Exploring an antibody interface with a DUF2835 protein

The surface this antibody Fv covers is a short helix and its neighbouring loops on a DUF2835 domain-containing protein from Verrucomicrobiota. All interfaces here are predicted, and every change in binding is computed from them rather than measured.

Target sequence: MPDLILELHLTPDQMLGYYRGAVRTIVARATNGQTVQFPASVLQRHVTADGVHGRFRMEFDASHKFVRLEQLPG

Starting design: VH: QVQLKQSGPGLVAPSQSLSITCTVSGFSLTSSIVSWVRQPPGKGLEWLGVIWKNGITNYNSALKSRLTISKDNSKSQVFLKMNSLQSEDTARYYCASENPTLYALEYWGQGTSVTVSA VL: DVLMTQSPLSLPVSLGDQASISCRSSQSLLLPDGTTLLEWYLQKPGQSPKLLIYKVSNRFSGVPNRFSGSGSGTDFTLKISRVEAEDLGVYYCFQNLHGPFTFGGGTKLEIK

The predicted pose of the binder on its target:
């Protein structure tokens, strides 16, 4: 699976629901139109006072398993 | 006006299953978050699990293999099922609902006393 | 999982004394947006627990102002400025920020 670019816009209240266990996974649409589902814990180091916002690269290994989520400039 | 009323058996044989019903009034289960909490005689409170508005459940890590929380929104009922009971499961079992603004357990049932006799 | 540790386990007092109860979490309960979900409950003999304090320091409706909560991060305190007979019972701290949610072990406030 190639790297995917995600535009994420999650409010602090949406992130609180993930911390508390009300939703375990995030479902997002990549810029190429693909739908991806990933654990909310992946976002933990990207959380700010305003939630999670920005463009992100989602990387996968040769077995199509998640490797990392990296925030991109701009 | 908000009430949580509990029902279920008080005496359970070892290795059997426990089923407790929490009937809620004064609010809709589709907009409610309900937790279960137990307290062995003379001991502290132990959180067992939660059922969220959308039906997702989370459980106490030590007990999750034996617990099932479910609900029937049309009957305003939340259910606790616990399998393979042992004497250590003797406790008072509570349901409690969360206030969505406070994020705190505002309303509590009266509790159901459950004894697991050897 | 987040471990909640209360101290002392038993707190004998005379009526009119000030009381102080400690609660410590094994992980920070502070999120980047400033949210902390830490509550205090009182359970009197033969009764269900009752909410006293939510979000660290906010008194629930009807709770006398002699009760105050404070703390941040991993260290939290409940204080009672002048203990009254109606305050006797077992106090529990509770975190419901990080699932699975966890209670402290309890502190019994009792007469000497």
């Amino acid at each position: 699976m190639p790297d995917l670019i995600l535009e994420l816009h999650l409010t602090p209240d949406q992130m609180l629901g993930y911390y508390r266990g009300a939703v375990r996974t995030i479902v997002a649409r990549a810029t190429n139109g693909q739908t991806v589902q990933f654990p909310a814990s992946v976002l933990q180091r990207h959380v700010t006072a305003d939630g999670v916002h920005g463009r992100f690269r989602m990387e996968f290994d040769a077995s199509h398993k998640f490797v990392r989520l990296e925030q991109l400039p701009g | 006006q908000v009430q949580l009323k509990q029902s279920g058996p008080g005496l359970v044989a070892p290795s059997q299953s426990l089923s407790i019903t929490c009937t809620v009034s004064g609010f809709s289960l589709t907009s409610s978050i309900v937790s279960w909490v137990r307290q062995p005689p003379g001991k502290g409170l132990e959180w067992l699990g939660v059922i969220w508005k959308n039906g997702i459940t989370n459980y106490n890590s030590a007990l999750k293999s034996r617990l099932t929380i479910s609900k029937d929104n049309s009957k305003s009922q939340v259910f606790l099922k616990m399998n393979s009971l042992q004497s250590e499961d003797t406790a008072r079992y509570y349901c409690a609902s969360e206030n969505p603004t406070l994020y705190a357990l505002e309303y509590w049932g009266q509790g159901t006393s459950v004894t697991v006799s050897a | 999982d987040v471990l909640m540790t209360q101290s002392p386990l038993s707190l004998p007092v005379s009526l009119g004394d000030q009381a102080s109860i400690s609660c410590r979490s094994s992980q920070s309960l502070l999120l980047p947006d400033g949210t902390t979900l830490l509550e205090w409950y009182l359970q009197k003999p033969g009764q269900s627990p009752k909410l006293l304090i939510y979000k660290v320091s906010n008194r629930f409706s009807g709770v006398p102002n002699r009760f105050s909560g404070s703390g941040s991060g991993t260290d939290f305190t409940l204080k009672i400025s002048r203990v009254e007979a109606e305050d006797l019972g077992v106090y529990y701290c509770f975190q419901n920020l990080h699932g699975p949610f966890t209670f402290g072990g309890g502190t019994k406030l009792e007469i000497k």

Antibody residues carry H: or L: for the heavy or light chain, and target residues have no prefix. Numbering runs sequentially along each chain, following no antibody scheme. Each variant is made from and compared with the working design, the best so far.

1. What do L:Asp33→Met and L:Asn96→Thr do together? Computed binding goes up, and both enter the working design. In CDR-L1, aspartate rests against Pro12 and Ala49, whereas methionine reaches across Pro12, Met15, Leu16, Tyr19 and Val47, a hydrophobic patch that probably suits it better. In CDR-L3, threonine keeps the backbone hydrogen bond to Arg20, which also gains contacts with H:Tyr103 and L:Leu97. Neither mutation can take sole credit.

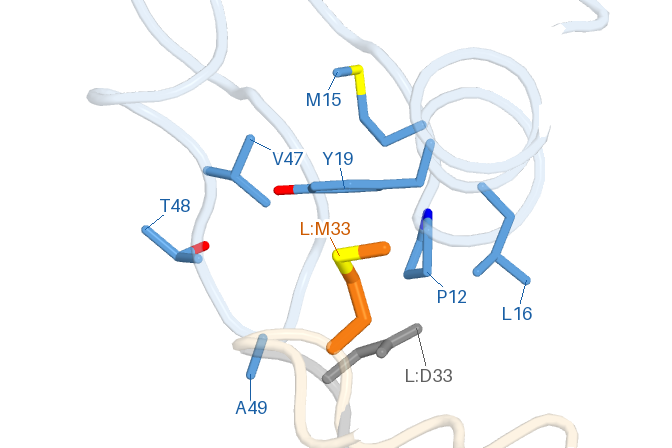
L:Asp33→Met, with the old side chain gray, the new one orange, and target residues including Pro12, Met15, Leu16 and Tyr19 blue. In every panel, a dashed line is a polar contact in that particular model; a bond that most other predictions lack is treated as absent in the text.

2. How do H:Thr57→Asp, H:Tyr103→Leu and L:Thr35→Tyr fare? Predicted binding is about the same, so none is kept. In CDR-H3, leucine gives up tyrosine's hydrogen bond to Asp13 and only grazes Leu16 and Arg20. The new CDR-L1 tyrosine bonds to Asp13 instead and adds Pro12 to threonine's Leu16 contact. In CDR-H2, H:Asp57 retains the backbone bond to Arg24.

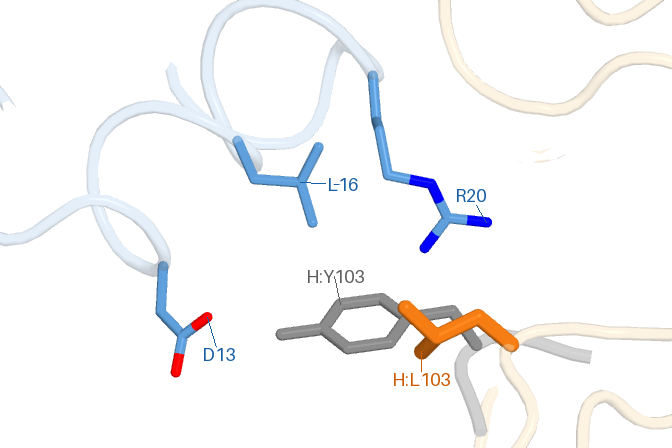
H:Tyr103→Leu beside Asp13, Leu16 and Arg20.

3. What about just H:Tyr103→Leu and L:Thr35→Tyr? Predicted affinity holds roughly level, and the working design stays. The Asp13 hydrogen bond again passes from heavy chain to light, suggesting that one tyrosine makes up for losing the other.

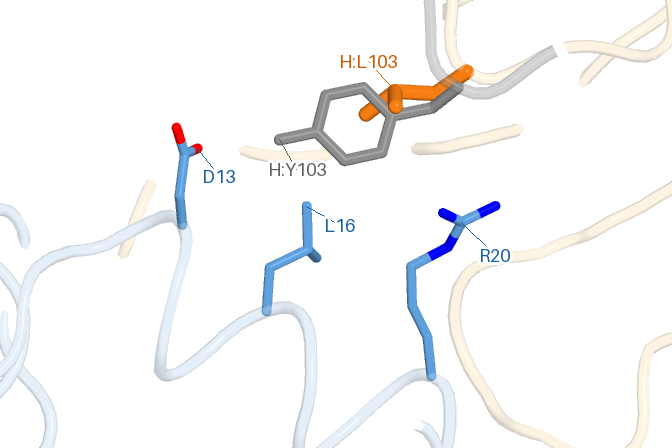
Asp13, Leu16 and Arg20 around H:Tyr103→Leu.

4. What follows from H:Ile56→Val, H:Asn58→Ser and L:Thr35→Val? Computed binding hardly moves, and the mutations are set aside. H:Val56 skims Gly21 and Ala22 much as isoleucine does. Serine packs less than asparagine but preserves the hydrogen bond to the Gly21 backbone, and L:Val35, shaped like threonine, still meets Leu16.

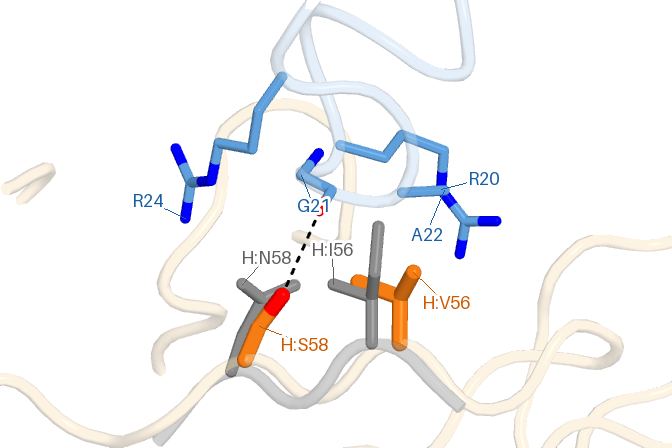
H:Asn58→Ser and H:Ile56→Val near Arg20, Gly21, Ala22 and Arg24.

5. Where do H:Tyr103→Glu and L:Leu97→Gly lead? Predicted binding is essentially unchanged, so neither is adopted. Glutamate loses tyrosine's Asp13 bond and close packing without forming a salt bridge to Arg20, and glycine loses a backbone bond to that arginine. A new hydrogen bond from L:Thr96 to Arg20 may compensate.

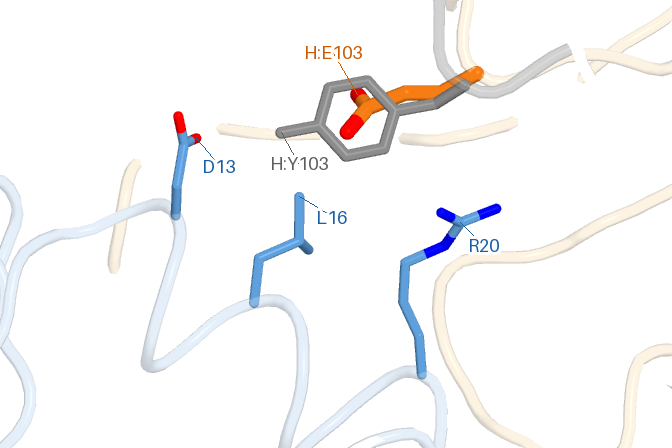
H:Tyr103→Glu with Asp13, Leu16 and Arg20.

6. What happens when H:Tyr103→Leu and L:Thr35→Tyr come with L:Leu97→Thr? Predicted affinity increases, and all three are carried forward. L:Tyr35 takes over the Asp13 bond, and L:Thr96 adds a bond to Arg20, both as in variant 3. That comparison makes L:Thr97 the deciding change in this setting. The contacts do not explain why, since it loses leucine's backbone bond to Arg20 and only brushes Tyr19 and Arg20.

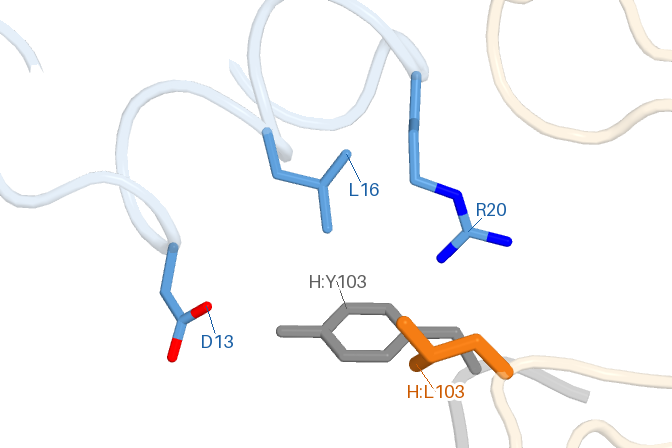
H:Tyr103→Leu alongside Asp13, Leu16 and Arg20.

7. How does the design respond to L:Tyr35→Lys, L:Thr97→Val and L:Gly99→Glu? Predicted binding is far weaker, and the variant is dropped. No reliable arrangement of the complex emerges, so its contacts are unknown. Losing tyrosine's packing on Pro12 and Leu16 could matter, as could adding a side chain where the glycine backbone bonds to Tyr19.

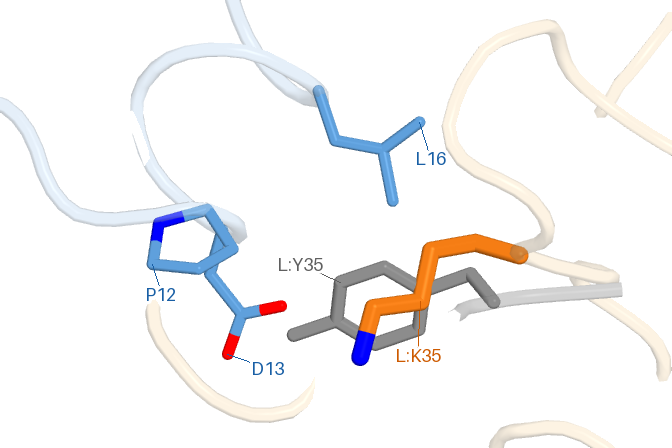
L:Tyr35→Lys with Pro12, Asp13 and Leu16.

8. What comes of L:Met33→Asn with L:Leu37→Trp? The pair is predicted to weaken binding greatly and is discarded. The antibody cannot be placed with confidence, so any explanation is tentative. Polar asparagine may suit methionine's hydrophobic patch poorly, and tryptophan may be too bulky where leucine lies against Leu16 and Arg20.

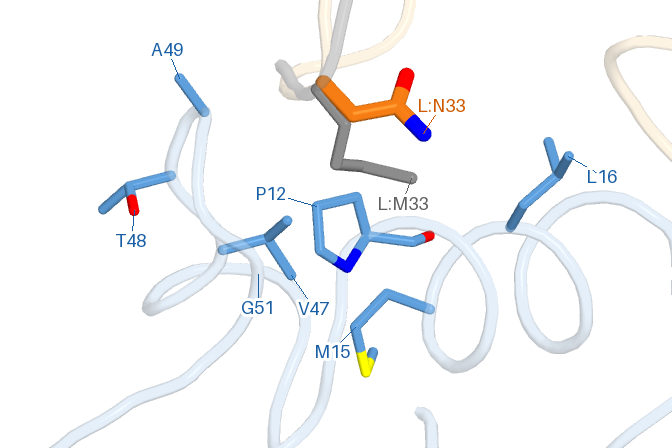
L:Met33→Asn, overlaid on the working design's pose, near Pro12, Met15, Leu16 and Val47.

9. What is the effect of H:Thr57→Gln and H:Leu103→Ile? Computed binding stays about level, leaving the working design in place. Isoleucine touches Leu16 and Arg20 as lightly as leucine does. Glutamine makes no lasting contact, which suggests that threonine's backbone bond to Arg24 contributes little.

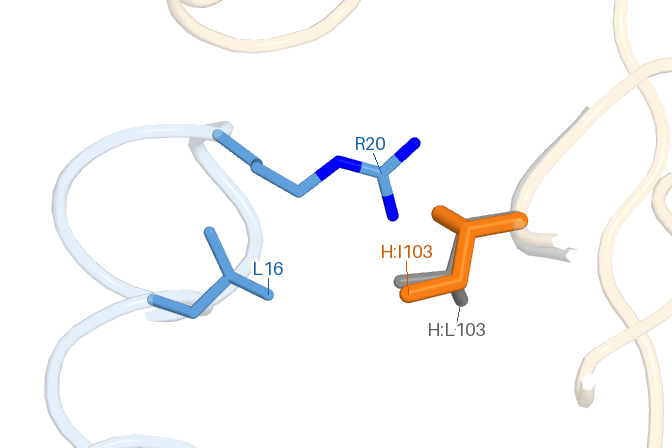
H:Leu103→Ile next to Leu16 and Arg20.

10. How do L:Met33→Asp, L:Thr96→Asn and L:Gly99→Pro play out? Predicted affinity decreases sharply, and none is retained. Aspartate only skirts the patch that methionine covers, although asparagine keeps threonine's bonds to Arg20. Proline, with a constrained backbone and no amide hydrogen, loses glycine's bond to Tyr19 and leans on Arg20. The H:Asn58 bond to Gly21 also disappears, so several losses may contribute.

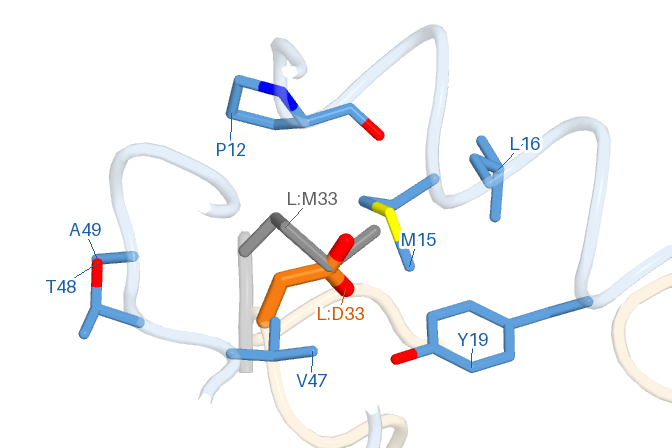
L:Met33→Asp among Pro12, Met15, Leu16, Tyr19 and Val47.

11. What do H:Thr57→Asp and L:His98→Val bring? They are predicted to strengthen binding and join the working design. Aspartate keeps the backbone bond to Arg24 and adds a salt bridge with it. Valine, like histidine, scarcely meets Tyr19, but L:Pro32 now packs against that ring. The charge pairing plausibly helps, though the same aspartate gives neither a salt bridge nor a gain in variant 2, so valine may matter too.

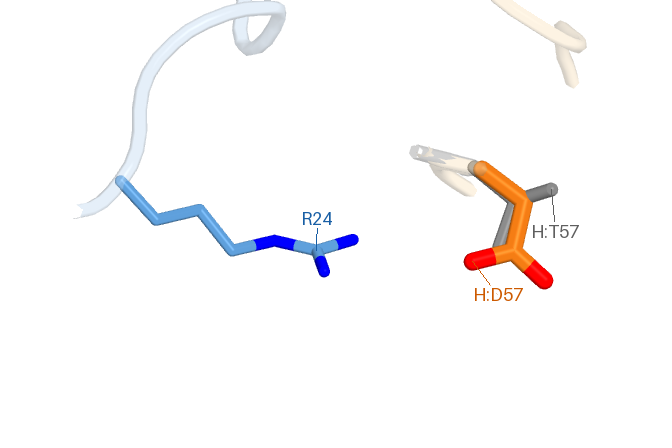
H:Thr57→Asp and the target's Arg24.

12. What results from L:Pro32→Tyr and L:Tyr35→Arg? Computed binding goes down steeply, so both are left behind. L:Tyr32 keeps proline's contacts with Val47 and Thr48 but loses Tyr19. Arginine forms a salt bridge with Asp13 while giving up Pro12 and Leu16. The charge pair apparently cannot replace the lost packing.

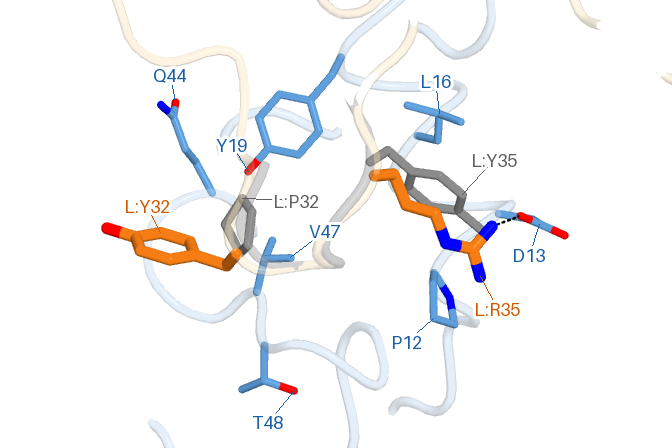
L:Pro32→Tyr and L:Tyr35→Arg amid Pro12, Asp13, Leu16, Tyr19, Val47 and Thr48.

13. How does a variant with H:Ile56→Ala, H:Asn58→Leu and L:Pro32→Gly compare? Its predicted binding is much weaker, and it goes no further. Alanine reduces an already light contact, and leucine's side chain cannot reproduce asparagine's bond to Gly21. Glycine trades proline's packing on Tyr19, Val47 and Thr48 for a backbone bond to Ala49, and may also loosen CDR-L1.

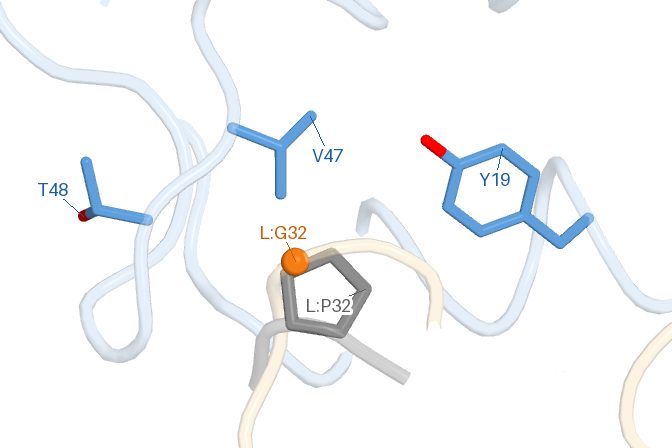
L:Pro32→Gly beside Tyr19, Val47 and Thr48.

14. What about L:Pro32→Asn with L:Phe101→Tyr? This pair is predicted to diminish binding and is not kept. Asparagine meets Val47 and bonds to its backbone but loses Tyr19 and Thr48. Tyrosine packs against Arg20 as phenylalanine does and adds a bond to its backbone. The added hydrogen bonds seem not to repay the loss of proline's fit.

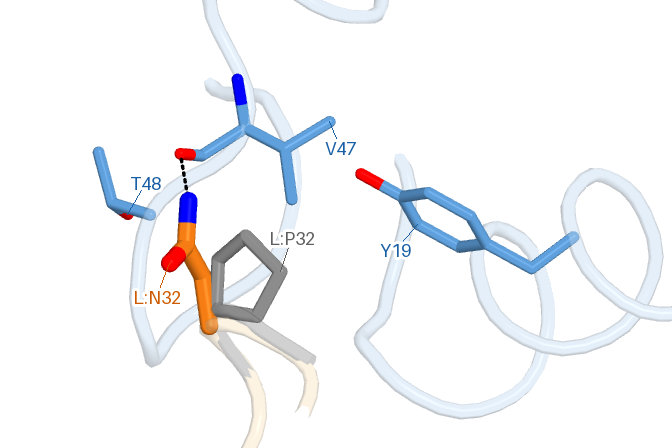
Tyr19, Val47 and Thr48 around L:Pro32→Asn.

15. Where do L:Met33→Tyr and L:Thr96→Asn take the design? Predicted affinity decreases greatly, and the working design stands. Tyrosine covers methionine's patch, adds Ala49 and bonds to the Pro12 backbone. However, L:Tyr35 loses Pro12, and asparagine keeps only the backbone bond to Arg20. The larger ring may crowd its neighbour, but the two mutations' effects cannot be separated.

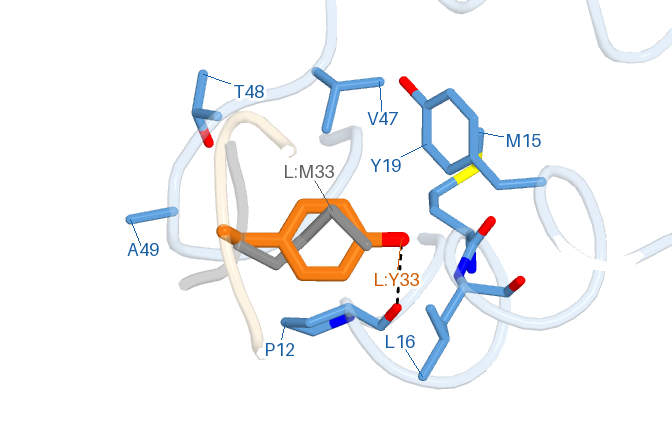
L:Met33→Tyr among Pro12, Met15, Leu16, Tyr19, Val47 and Ala49.

The best design overall is variant 11, with far stronger predicted binding than the start and a confidently modelled interface. It carries H:Thr57→Asp, H:Tyr103→Leu, L:Asp33→Met, L:Thr35→Tyr, L:Asn96→Thr, L:Leu97→Thr and L:His98→Val.

Final design: VH: QVQLKQSGPGLVAPSQSLSITCTVSGFSLTSSIVSWVRQPPGKGLEWLGVIWKNGIDNYNSALKSRLTISKDNSKSQVFLKMNSLQSEDTARYYCASENPTLLALEYWGQGTSVTVSA VL: DVLMTQSPLSLPVSLGDQASISCRSSQSLLLPMGYTLLEWYLQKPGQSPKLLIYKVSNRFSGVPNRFSGSGSGTDFTLKISRVEAEDLGVYYCFQTTVGPFTFGGGTKLEIK

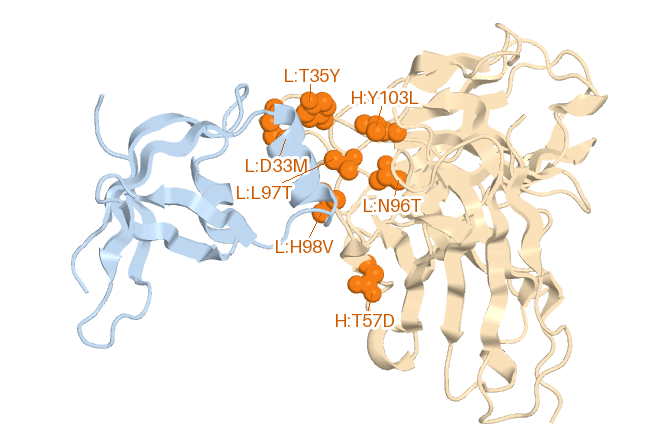
The final complex, with the target pale blue, the antibody pale orange and side chains that differ from the start as orange spheres.

Against this target, the predictions favor close nonpolar packing from CDR-L1: rigid L:Pro32 against Tyr19, Val47 and Thr48, flexible L:Met33 across the hydrophobic patch, and L:Tyr35 covering Pro12 and Leu16 while bonding to Asp13. They favor keeping Arg20 surrounded, with H:Trp52, L:Leu37 and L:Phe101 packing against it, H:Glu98 pairing with its charge and L:Thr96 supplying hydrogen bonds. The preferred design also has glycine at L:99 for the Tyr19 backbone, a polar side chain at H:58 for Gly21, an acid at H:57 for Arg24 and threonine at L:97, while H:103 tolerates varied residues.

Although the evidence comes from combined mutations, the predictions argue against replacing L:Pro32 or L:Gly99, putting a short polar or bulky aromatic residue at L:33, or placing a positive charge at L:35. On this surface, they disfavor giving up CDR-L1 packing for an extra hydrogen bond or salt bridge.